# Substitutions in an antibody Fv against a DUF3247 family protein

The target was a DUF3247 family protein from Xanthomonadaceae.

Target sequence: MSKYAERVHTDRNKIAELEALVTQLPSEARVALLLEDGRQLRGTVPVQPTVQIFRDAQEQEGVNALLRLDDLADPSHQHHLWLDQVRKVTPLGSF

Starting Fv, with heavy chain (HC) and light chain (LC) each numbered sequentially: VH: EVQLVQSGAEVKKPGASVKVSCKASGYTFTKYFYHWVRQAPGQGLEWIGGINLKVGATYYRRKFQGRVTMTADTSTSTVYMELSSLRSEDTAVYYCARDLSSYLGPPWAVAYWGQGTLVTVSS VL: DVQVTQSPSSLSASVGDRVTITCRSSQSLTDSNGNIGLSWYLHKPGKAPQLLIYDASTRASGVPDRFSGSGSGTDFTLTISSLQPEDFATYYCLQSRYLPYTFGQGTKVEIK

The predicted pose of the binder on its target:
């Protein structure tokens, strides 16, 4: 069954950017995210995201990754983001 | 020296699966992208997909999606490609290869090739 | 998918001839860093393919000087300046800018 994403990427440099973001988001990491739209989020990454194949609304295949971030102030509040929305990851350190 | 040594030739019936191994030596196994490429008789080279071991990401050409799985075993420095629901059209020499580039940079070129594994699918 | 088309599909040549093979891509292969996702391979029956040229024009380690690559954007050329007996083979270009990566259909270089 095909998985769908709002946006997919086939350009090798964009794919490398997504893969580089993955390495900054290991499981249990505490991070601050700067999103492409200017929002800032802080939280814990419960499981490292995985770059996967998706299709867009035009049935074009490409890659993206789904990121879960548990909000730092309220860990029961989960953010679900497409990784291509993330501009910058800043580590917040461990406990 | 970079070496990729593949498992031996296989003969399979339609509907079966095959798992080809590719053992790497001479370098740090986990920092590279590995390609799988095949050549059916009388045909050109066909890229099947690849696996980036640094991040565990797999990339499959659409025609193989759902039938191919690429995995690795770091303890044996071995990459695998499993192709299921075999058809006679899957008869080919299958190559594993390591990309030229290391680290998380994009793939550059299919630089270091295994010797190839003939998979024959016949009824 | 990005299509790459080689020309010619086959050719006959003699030892010492200058051979030119072209590869045309349906999209530009120059990436955002200025690097070019185009490489050339030599393939003989019973042997693994061999990388000749990457980044459109850079010779891989150990590849003789008679092999050269050129081009940018969508149009690329592999040139063999003086064909040797060991150069009779099938040649492939590969685009590696866009997923999925795609080979050209191949150019068979045969002895005349």
């Amino acid at each position: 069954m095909s998985k769908y994403a709002e946006r997919v990427h086939t350009d090798r440099n964009k794919i490398a950017e997504l893969e580089a973001l993955v390495t900054q988001l290991p499981s249990e990491a505490r991070v601050a995210l700067l999103l492409e739209d200017g929002r800032q989020l802080r939280g814990t990454v419960p499981v490292q995201p995985t770059v996967q194949i998706f299709r867009d609304a035009q049935e074009q295949e490409g890659v993206n990754a789904l990121l879960r971030l548990d909000d730092l102030a309220d860990p029961s509040h989960q953010h679900h983001l497409w990784l291509d929305q993330v501009r910058k990851v800043t580590p917040l350190g461990s406990f | 020296e970079v070496q990729l040594v593949q498992s031996g030739a296989e003969v399979k019936k339609p509907g079966a699966s095959v798992k080809v191994s590719c053992k790497a030596s001479g370098y740090t196994f986990t920092k590279y992208f590995y390609h799988w490429v095949r050549q059916a008789p009388g045909q050109g080279l066909e890229w099947i997909g690849g696996i980036n071991l640094k991040v565990g990401a797999t990339y499959y050409r659409r025609k193989f999606q759902g039938r191919v799985t690429m995995t690795a075993d770091t303890s044996t420095s071995t990459v695998y490609m499993e192709l299921s629901s075999l058809r006679s059209e899957d008869t080919a020499v299958y190559y594993c290869a390591r990309d030229l580039s290391s680290y998380l940079g994009p793939p550059w070129a299919v630089a270091y090739w295994g010797q190839g594994t003939l998979v024959t699918v016949s009824s | 998918d990005v299509q790459v088309t080689q020309s010619p599909s086959s050719l006959s040549a003699s030892v010492g001839d200058r051979v030119t093979i072209t590869c045309r891509s349906s999209q530009s292969l120059t990436d955002s860093n200025g690097n070019i996702g185009l490489s050339w391979y030599l393939h003989k029956p019973g042997k693994a393919p061999q990388l000749l040229i990457y980044d459109a024009s850079t010779r891989a380690s150990g590849v003789p000087d008679r092999f050269s690559g050129s081009g940018s954007g969508t149009d690329f050329t592999l040139t063999i300046s003086s064909l040797q007996p060991e150069d009779f083979a099938t040649y492939y270009c590969l685009q590696s800018r866009y997923l999925p990566y795609t080979f050209g259909q191949g150019t068979k270089v045969e002895i005349k």

All structures were modeled, and the effects on binding are estimates drawn from them that no experiment has tested.

## HC L104→H and HC P106→A

Making HC L104→H and HC P106→A together in CDR-H3 was predicted to boost binding over the starting design. The leucine had only grazed target A16, whereas the proline had rested against target R12 and A16. Neither replacement kept a consistent contact. HC P107 lost its backbone hydrogen bond to target R12, and HC W108 came to lie against that arginine. Removing a rigid proline may have let the loop settle differently, although neither substitution was tested alone. This variant became the baseline.

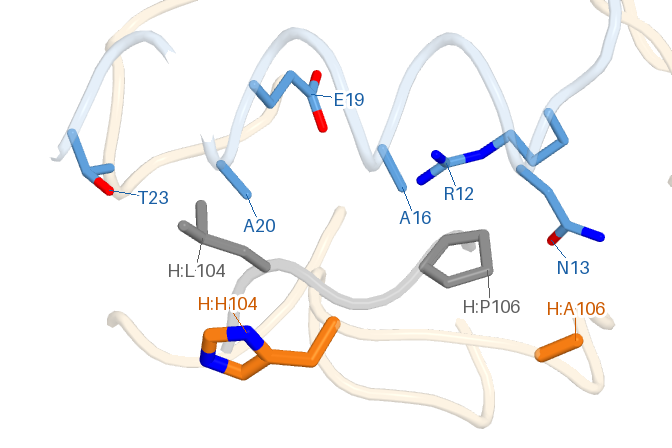
HC L104→H and HC P106→A near target R12, A16 and E19, with old side chains in gray, new ones in orange and target residues in blue. Only one of the repeated predictions is pictured each time, with dashes for its possible hydrogen bonds; the text goes by what most predictions agree on, which may be fewer bonds.

## HC Y59→N and LC L99→H

HC Y59→N in CDR-H2, paired with LC L99→H in CDR-L3, was predicted to diminish binding greatly. The tyrosine had covered target I15, V51 and V63 and hydrogen-bonded to target E19. The leucine had also touched target I15, while its backbone bonded to that of target T10. The variant could not be placed reliably on the target, perhaps because polar side chains suited this hydrophobic patch poorly. The baseline was kept.

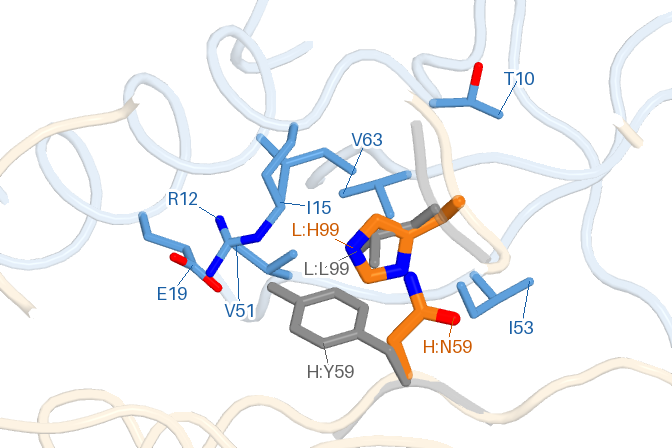
HC Y59→N and LC L99→H, overlaid on the baseline pose beside target T10, I15, E19, V51 and V63.

## HC A109→T and LC Y101→A

With HC A109→T in CDR-H3 and LC Y101→A in CDR-L3, predicted binding was essentially unchanged. Neither alanine nor threonine at HC 109 engaged the target steadily, and shortening LC Y101 removed only a marginal contact with target R12. Neither substitution was carried forward.

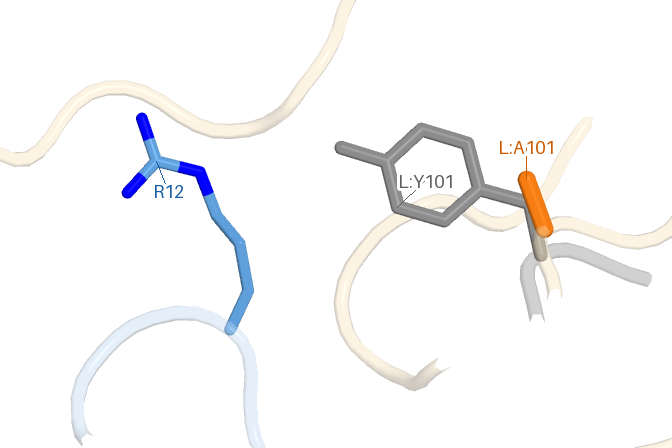
LC Y101→A beside target R12.

## HC Y103→E and LC L99→W

The combination of HC Y103→E in CDR-H3 and LC L99→W had little predicted effect on binding. The glutamate gave up the tyrosine's faint contact with target A16. The tryptophan preserved the backbone hydrogen bond to target T10 but left target I15, lying instead against target T10, I53, E61 and G62. HC W108 also lost its contact with target R12. The gains and losses may have offset each other, and the baseline stood.

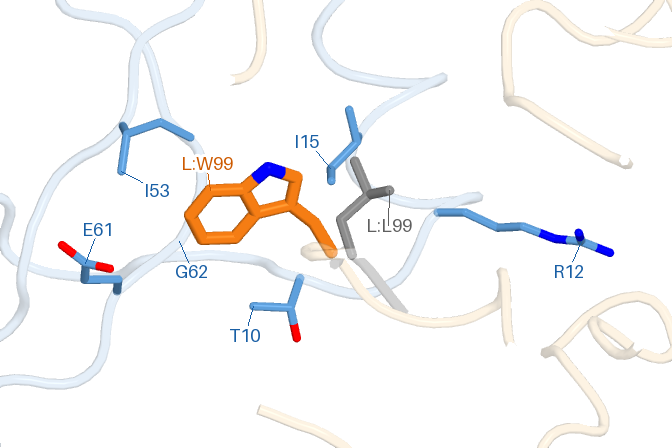
LC L99→W among target T10, I15, I53, E61 and G62.

## HC Y103→D and LC D31→L

HC Y103→D, together with LC D31→L in CDR-L1, was predicted to boost binding. Like the earlier glutamate, aspartate at HC 103 found no lasting partner. At LC 31, a hydrogen bond to target N13 gave way to leucine packing against target R12 and N13. Neighboring LC S32 gained a backbone hydrogen bond to target N13, while LC Y98 lost contact with target T10. Leucine can lie along the nonpolar stretch of an arginine side chain, which may have helped, but its contribution was not isolated. Both substitutions entered the baseline.

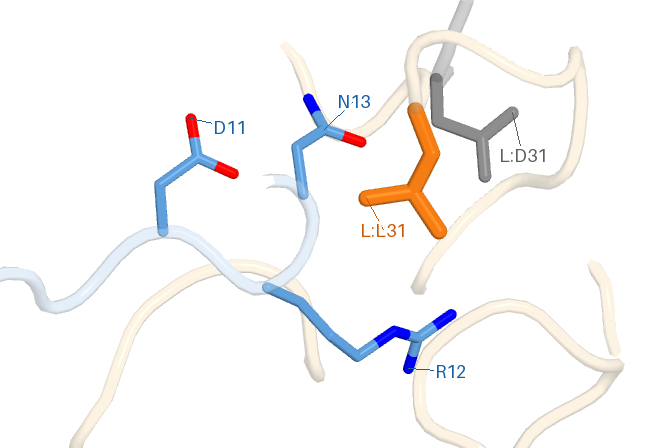
LC D31→L near target D11, R12 and N13, with the previous binder overlaid on the new pose.

## HC H104→L and LC Y101→L

Combining the reversion HC H104→L with LC Y101→L was predicted to diminish binding sharply. In the updated baseline, HC H104 lay against target R12, I15 and A16, hydrogen-bonded to target E19 and made a backbone bond to target R12. Leucine kept most of this but met the glutamate through packing alone.

LC L101 lacked the tyrosine's slight contact with target R12, and LC S96 lost a hydrogen bond to that arginine as the HC A106 backbone gained one. Packing against target T10 passed from LC L99 to LC Y98. These mixed changes did not single out a cause, and the variant was dropped.

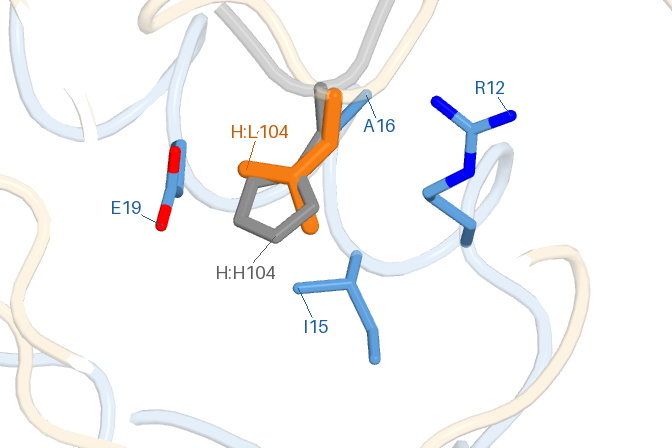
HC H104→L beside target R12, I15, A16 and E19.

## HC G105→F and LC S32→K

Introducing HC G105→F in CDR-H3 and LC S32→K in CDR-L1 left predicted binding about level. The phenylalanine rested on target A16, which glycine had scarcely reached. The lysine exchanged a hydrogen bond to target N13 for packing, kept the backbone bond there and formed a salt bridge with target E17. Possibly balancing these gains, HC H104 lost contact with target I15 and LC S96 lost a hydrogen bond to target R12. The baseline did not change.

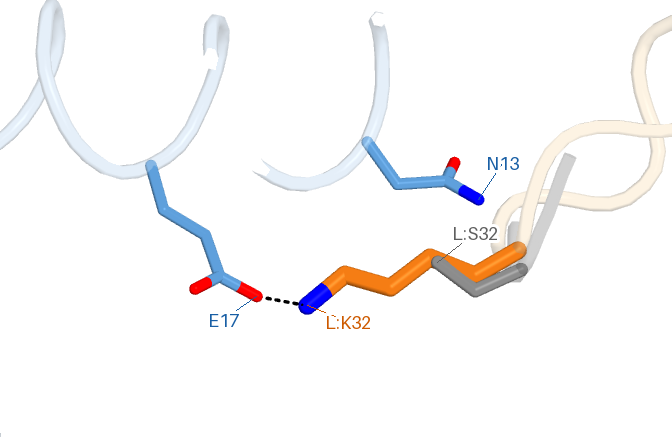
LC S32→K with target N13 and E17.

## HC H104→L and HC G105→F

When HC H104→L and HC G105→F were made together, they were predicted to boost binding. The leucine gave up the histidine's hydrogen bonds and its contacts with target R12, I15 and A16, settling farther along the helix at target E19 and A20. The phenylalanine covered target A16, E17 and A20. LC S32 lost its backbone bond to target N13, and LC S96 a hydrogen bond to target R12.

Alanines leave a shallow nonpolar surface on a helix, which adjacent bulky side chains could plausibly cover well. Since each substitution had appeared earlier in another pairing without benefit, the gain may have depended on their combination. The pair was carried forward as the new baseline.

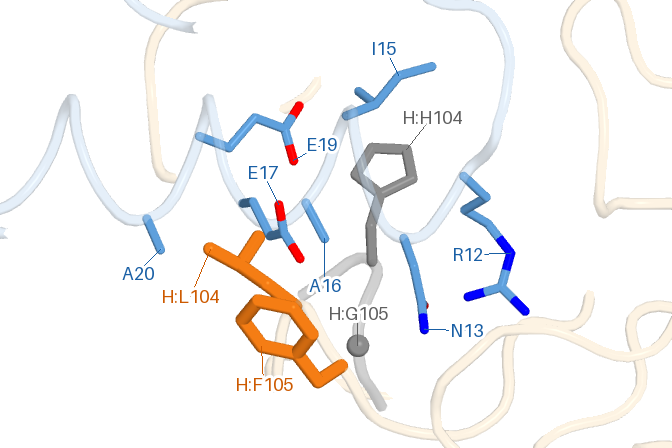
HC H104→L and HC G105→F along target A16, E17, E19 and A20.

## LC S32→K and LC N35→F

The CDR-L1 substitutions LC S32→K and LC N35→F made no appreciable difference to predicted binding. Lysine again formed a salt bridge with target E17, and a backbone hydrogen bond to target N13 replaced the serine's bond. LC 35 had no consistent contact as either residue. The baseline was retained.

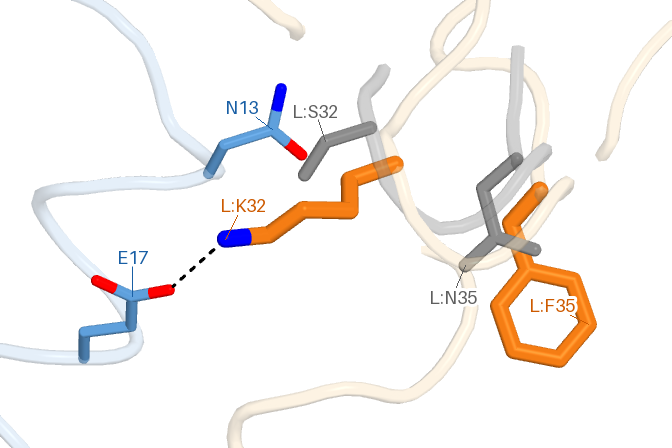
LC S32→K and LC N35→F, shown with target N13 and E17.

## HC V110→I and LC S32→K

For HC V110→I in CDR-H3 with LC S32→K, modeled binding stayed close to the baseline. Neither residue at HC 110 held a target contact, and the lysine repeated its interactions with target N13 and E17. Elsewhere, HC V55 gained packing against target V22, and LC R97 against target D11. The recurring salt bridge seemed to add little, perhaps because pairing surface charges barely repays the cost of shedding water. The variant was not adopted.

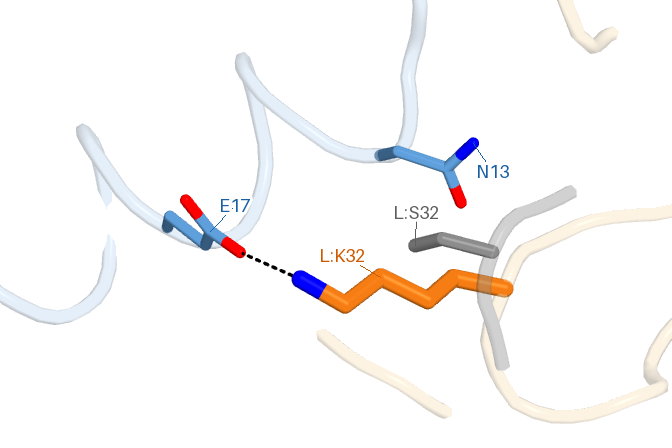
LC S32→K next to target N13 and E17.

## HC Y59→K and HC W108→Q

HC Y59→K with HC W108→Q in CDR-H3 was predicted to diminish binding severely. The pair removed both the ring covering target I15, V51 and V63 and the ring lying against target R12. No dependable pose emerged, so it was unclear whether lysine could pair with target E19. Lost aromatic packing was a plausible cause, and the baseline remained.

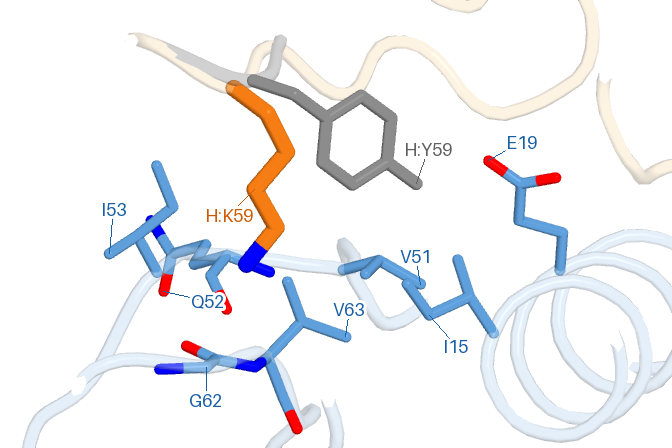
HC Y59→K, superimposed on the baseline pose near target I15, E19, V51 and V63.

## LC L31→D and LC Y101→L

The reversion LC L31→D, accompanied by LC Y101→L, was predicted neither to boost nor to diminish binding. Aspartate replaced packing against target R12 and N13 with a salt bridge to the arginine. LC 101 lost its glancing contacts with target R12 and I15. The HC F105 backbone gained a hydrogen bond to target R12 as the LC S96 backbone lost one, and LC S32 no longer bonded to target N13. In this setting, the arginine apparently accepted either a charged or a nonpolar neighbor. Neither substitution was kept.

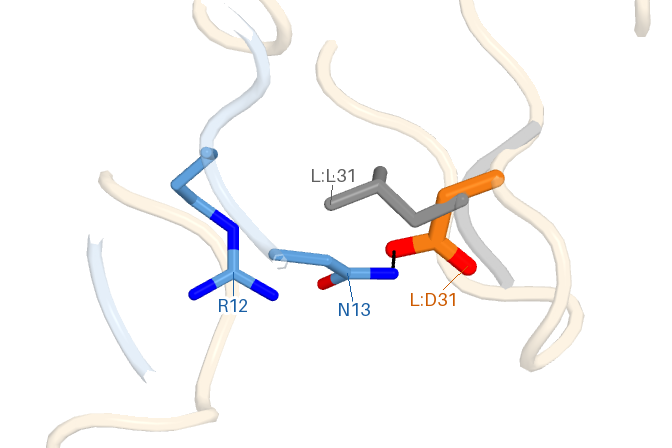
LC L31→D beside target R12 and N13.

## HC N52→P and HC Y59→R

In CDR-H2, HC N52→P and HC Y59→R were predicted to diminish binding by a wide margin. Both original residues had hydrogen-bonded to target E19. Proline cannot donate such a bond and constrains the backbone, while arginine was probably a poor match for the hydrophobic patch under the tyrosine. The variant's placement was too uncertain to check either explanation, and it was discarded.

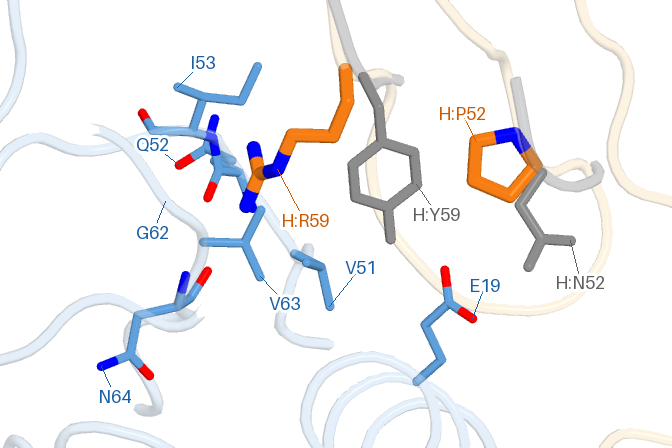
HC N52→P and HC Y59→R, overlaid on the baseline pose near target E19, V51 and V63.

## HC F105→R and LC L31→D

Pairing HC F105→R with LC L31→D was predicted to diminish binding strongly. The arginine held none of the phenylalanine's contacts with target A16, E17 and A20, although HC L104 picked up target A16. The aspartate formed a salt bridge with target R12 and both touched and hydrogen-bonded to target N13. LC S96 lost its backbone bond to target R12, and LC L99 its packing against target T10. Because LC L31→D had been tolerated in another pairing, losing the phenylalanine was the likelier cause. The baseline held.

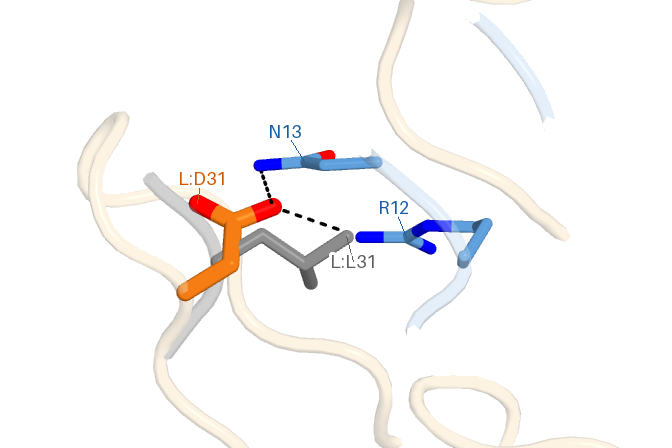
LC L31→D with target R12 and N13.

## HC Y59→F and LC L99→F

The variant carrying HC Y59→F and LC L99→F was predicted to diminish binding greatly. HC F59 still covered target I15, V51 and V63 but lacked the hydroxyl that had bonded to target E19. LC F99 kept its interactions with target T10 while moving from target I15 to I53, and HC F105 lost target A20. Tryptophan at LC 99 had also left target I15, with no net penalty, which suggested that the missing hydroxyl mattered, though it was not tested alone. The variant was set aside.

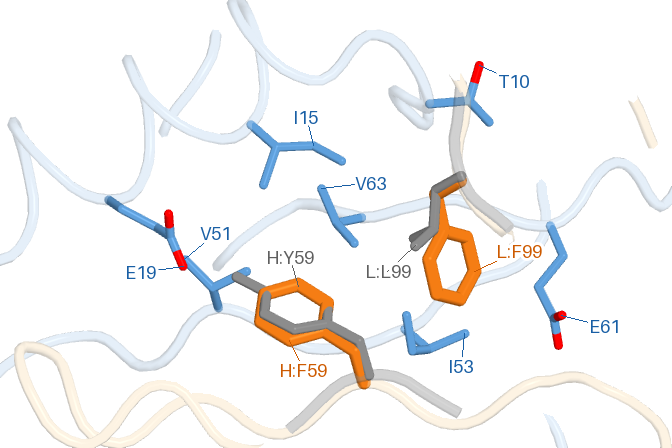
HC Y59→F and LC L99→F among target T10, I15, E19, V51, I53 and V63.

## LC S32→E and LC R97→N

LC S32→E, combined with LC R97→N in CDR-L3, was predicted to diminish binding markedly. The glutamate only brushed target N13, where serine had made a hydrogen bond. The asparagine preserved the backbone pairing with target R12 but lost the salt bridge to target D11, and LC S96 lost its backbone bond to target R12. Both substitutions made the binder more negative near target D11 and E17, which may have compounded these losses. The baseline was kept.

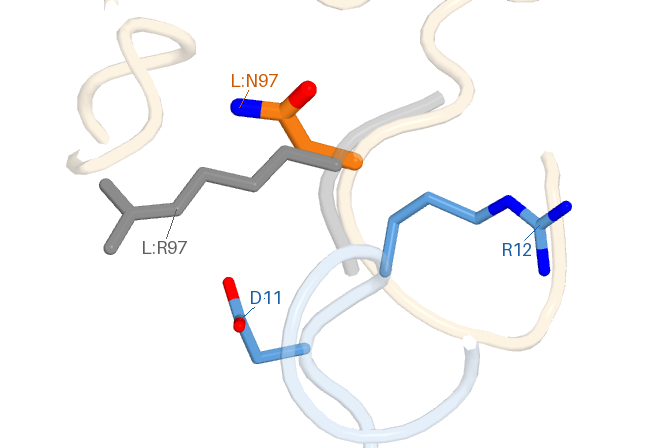
LC R97→N near target D11 and R12.

## HC A106→S and LC Y101→L

Together, HC A106→S and LC Y101→L were predicted to diminish binding. Alanine had hardly touched target R12, whereas the serine and nearby HC L104 both gained backbone hydrogen bonds to it. LC 101 lost its faint contacts with target R12 and I15, and LC S96 lost its backbone bond to the arginine. Those same losses had occurred in a neutral variant, so the contacts did not readily explain the decline. Neither substitution was retained.

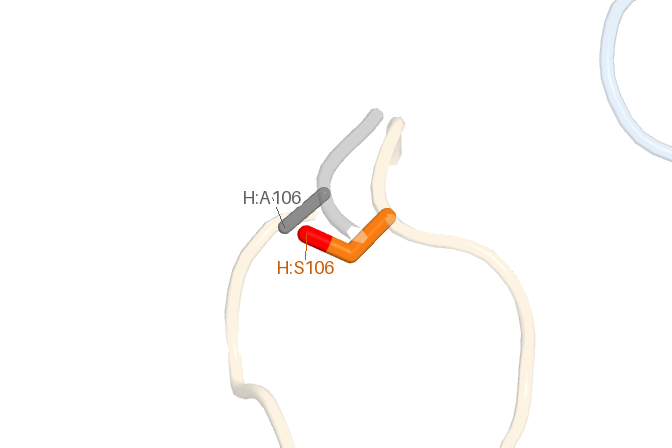
HC A106→S, with no target residue near enough to be drawn.

## HC Y59→N and LC Y98→T

HC Y59→N, with LC Y98→T in CDR-L3, was predicted to diminish binding steeply. Small polar residues replaced the HC tyrosine that linked the hydrophobic patch to target E19 and the LC tyrosine that lay against target D11. As with the earlier asparagine at HC 59, the complex had no reliable arrangement from which to read new contacts. The baseline was left unchanged.

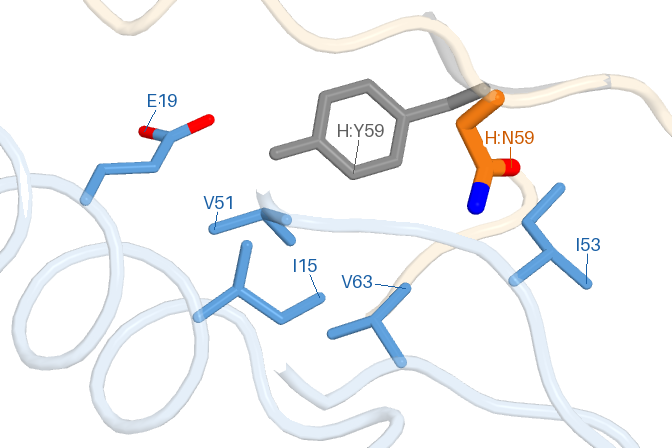
HC Y59→N, superimposed on the baseline pose beside target I15, E19, V51 and V63.

## Final design and interface preferences

The best design carried HC Y103→D, HC G105→F, HC P106→A and LC D31→L, with HC 104 back at its original leucine. Its interface was modeled with confidence, and the substitutions together were predicted to boost binding greatly over the start.

Final sequence: VH: EVQLVQSGAEVKKPGASVKVSCKASGYTFTKYFYHWVRQAPGQGLEWIGGINLKVGATYYRRKFQGRVTMTADTSTSTVYMELSSLRSEDTAVYYCARDLSSDLFAPWAVAYWGQGTLVTVSS VL: DVQVTQSPSSLSASVGDRVTITCRSSQSLTLSNGNIGLSWYLHKPGKAPQLLIYDASTRASGVPDRFSGSGSGTDFTLTISSLQPEDFATYYCLQSRYLPYTFGQGTKVEIK

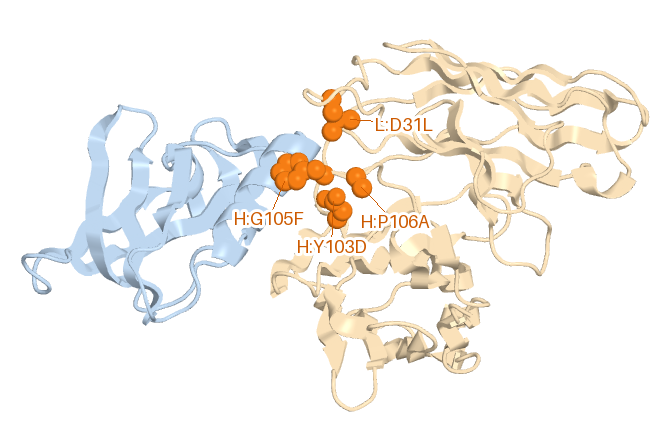
The whole final complex, with the target in pale blue, the binder in pale orange and side chains that differ from the start as orange spheres.

On the heavy chain, the predictions favored tyrosine at HC 59, with its ring over target I15, V51 and V63 and its hydroxyl joining HC N52 in bonding to target E19. They also favored bulky nonpolar residues at HC 104 and 105, covering the helix around target A16 and A20, in a loop with alanine at HC 106 and HC W108 against target R12.

On the light chain, the favored arrangement held target T10 and R12 through backbone hydrogen bonds from LC S96, R97 and L99, while the positive charge of LC R97 and the ring of LC Y98 met target D11. Leucine at LC 31 suited target R12 and N13, though aspartate was comparable in one pairing. The small polar LC S32 and N33 supplied hydrogen bonds to target N13.

The predictions argued most consistently against replacing HC Y59, even with phenylalanine, although every such variant carried a second substitution. They also disfavored pairs that put arginine at HC 105 or made LC 32 and 97 more negative, and LC Y101→L appeared only in neutral or poorer variants. Variants that added a salt bridge to target E17, or altered the noncontacting HC 109, HC 110 or LC 35, brought no predicted gain.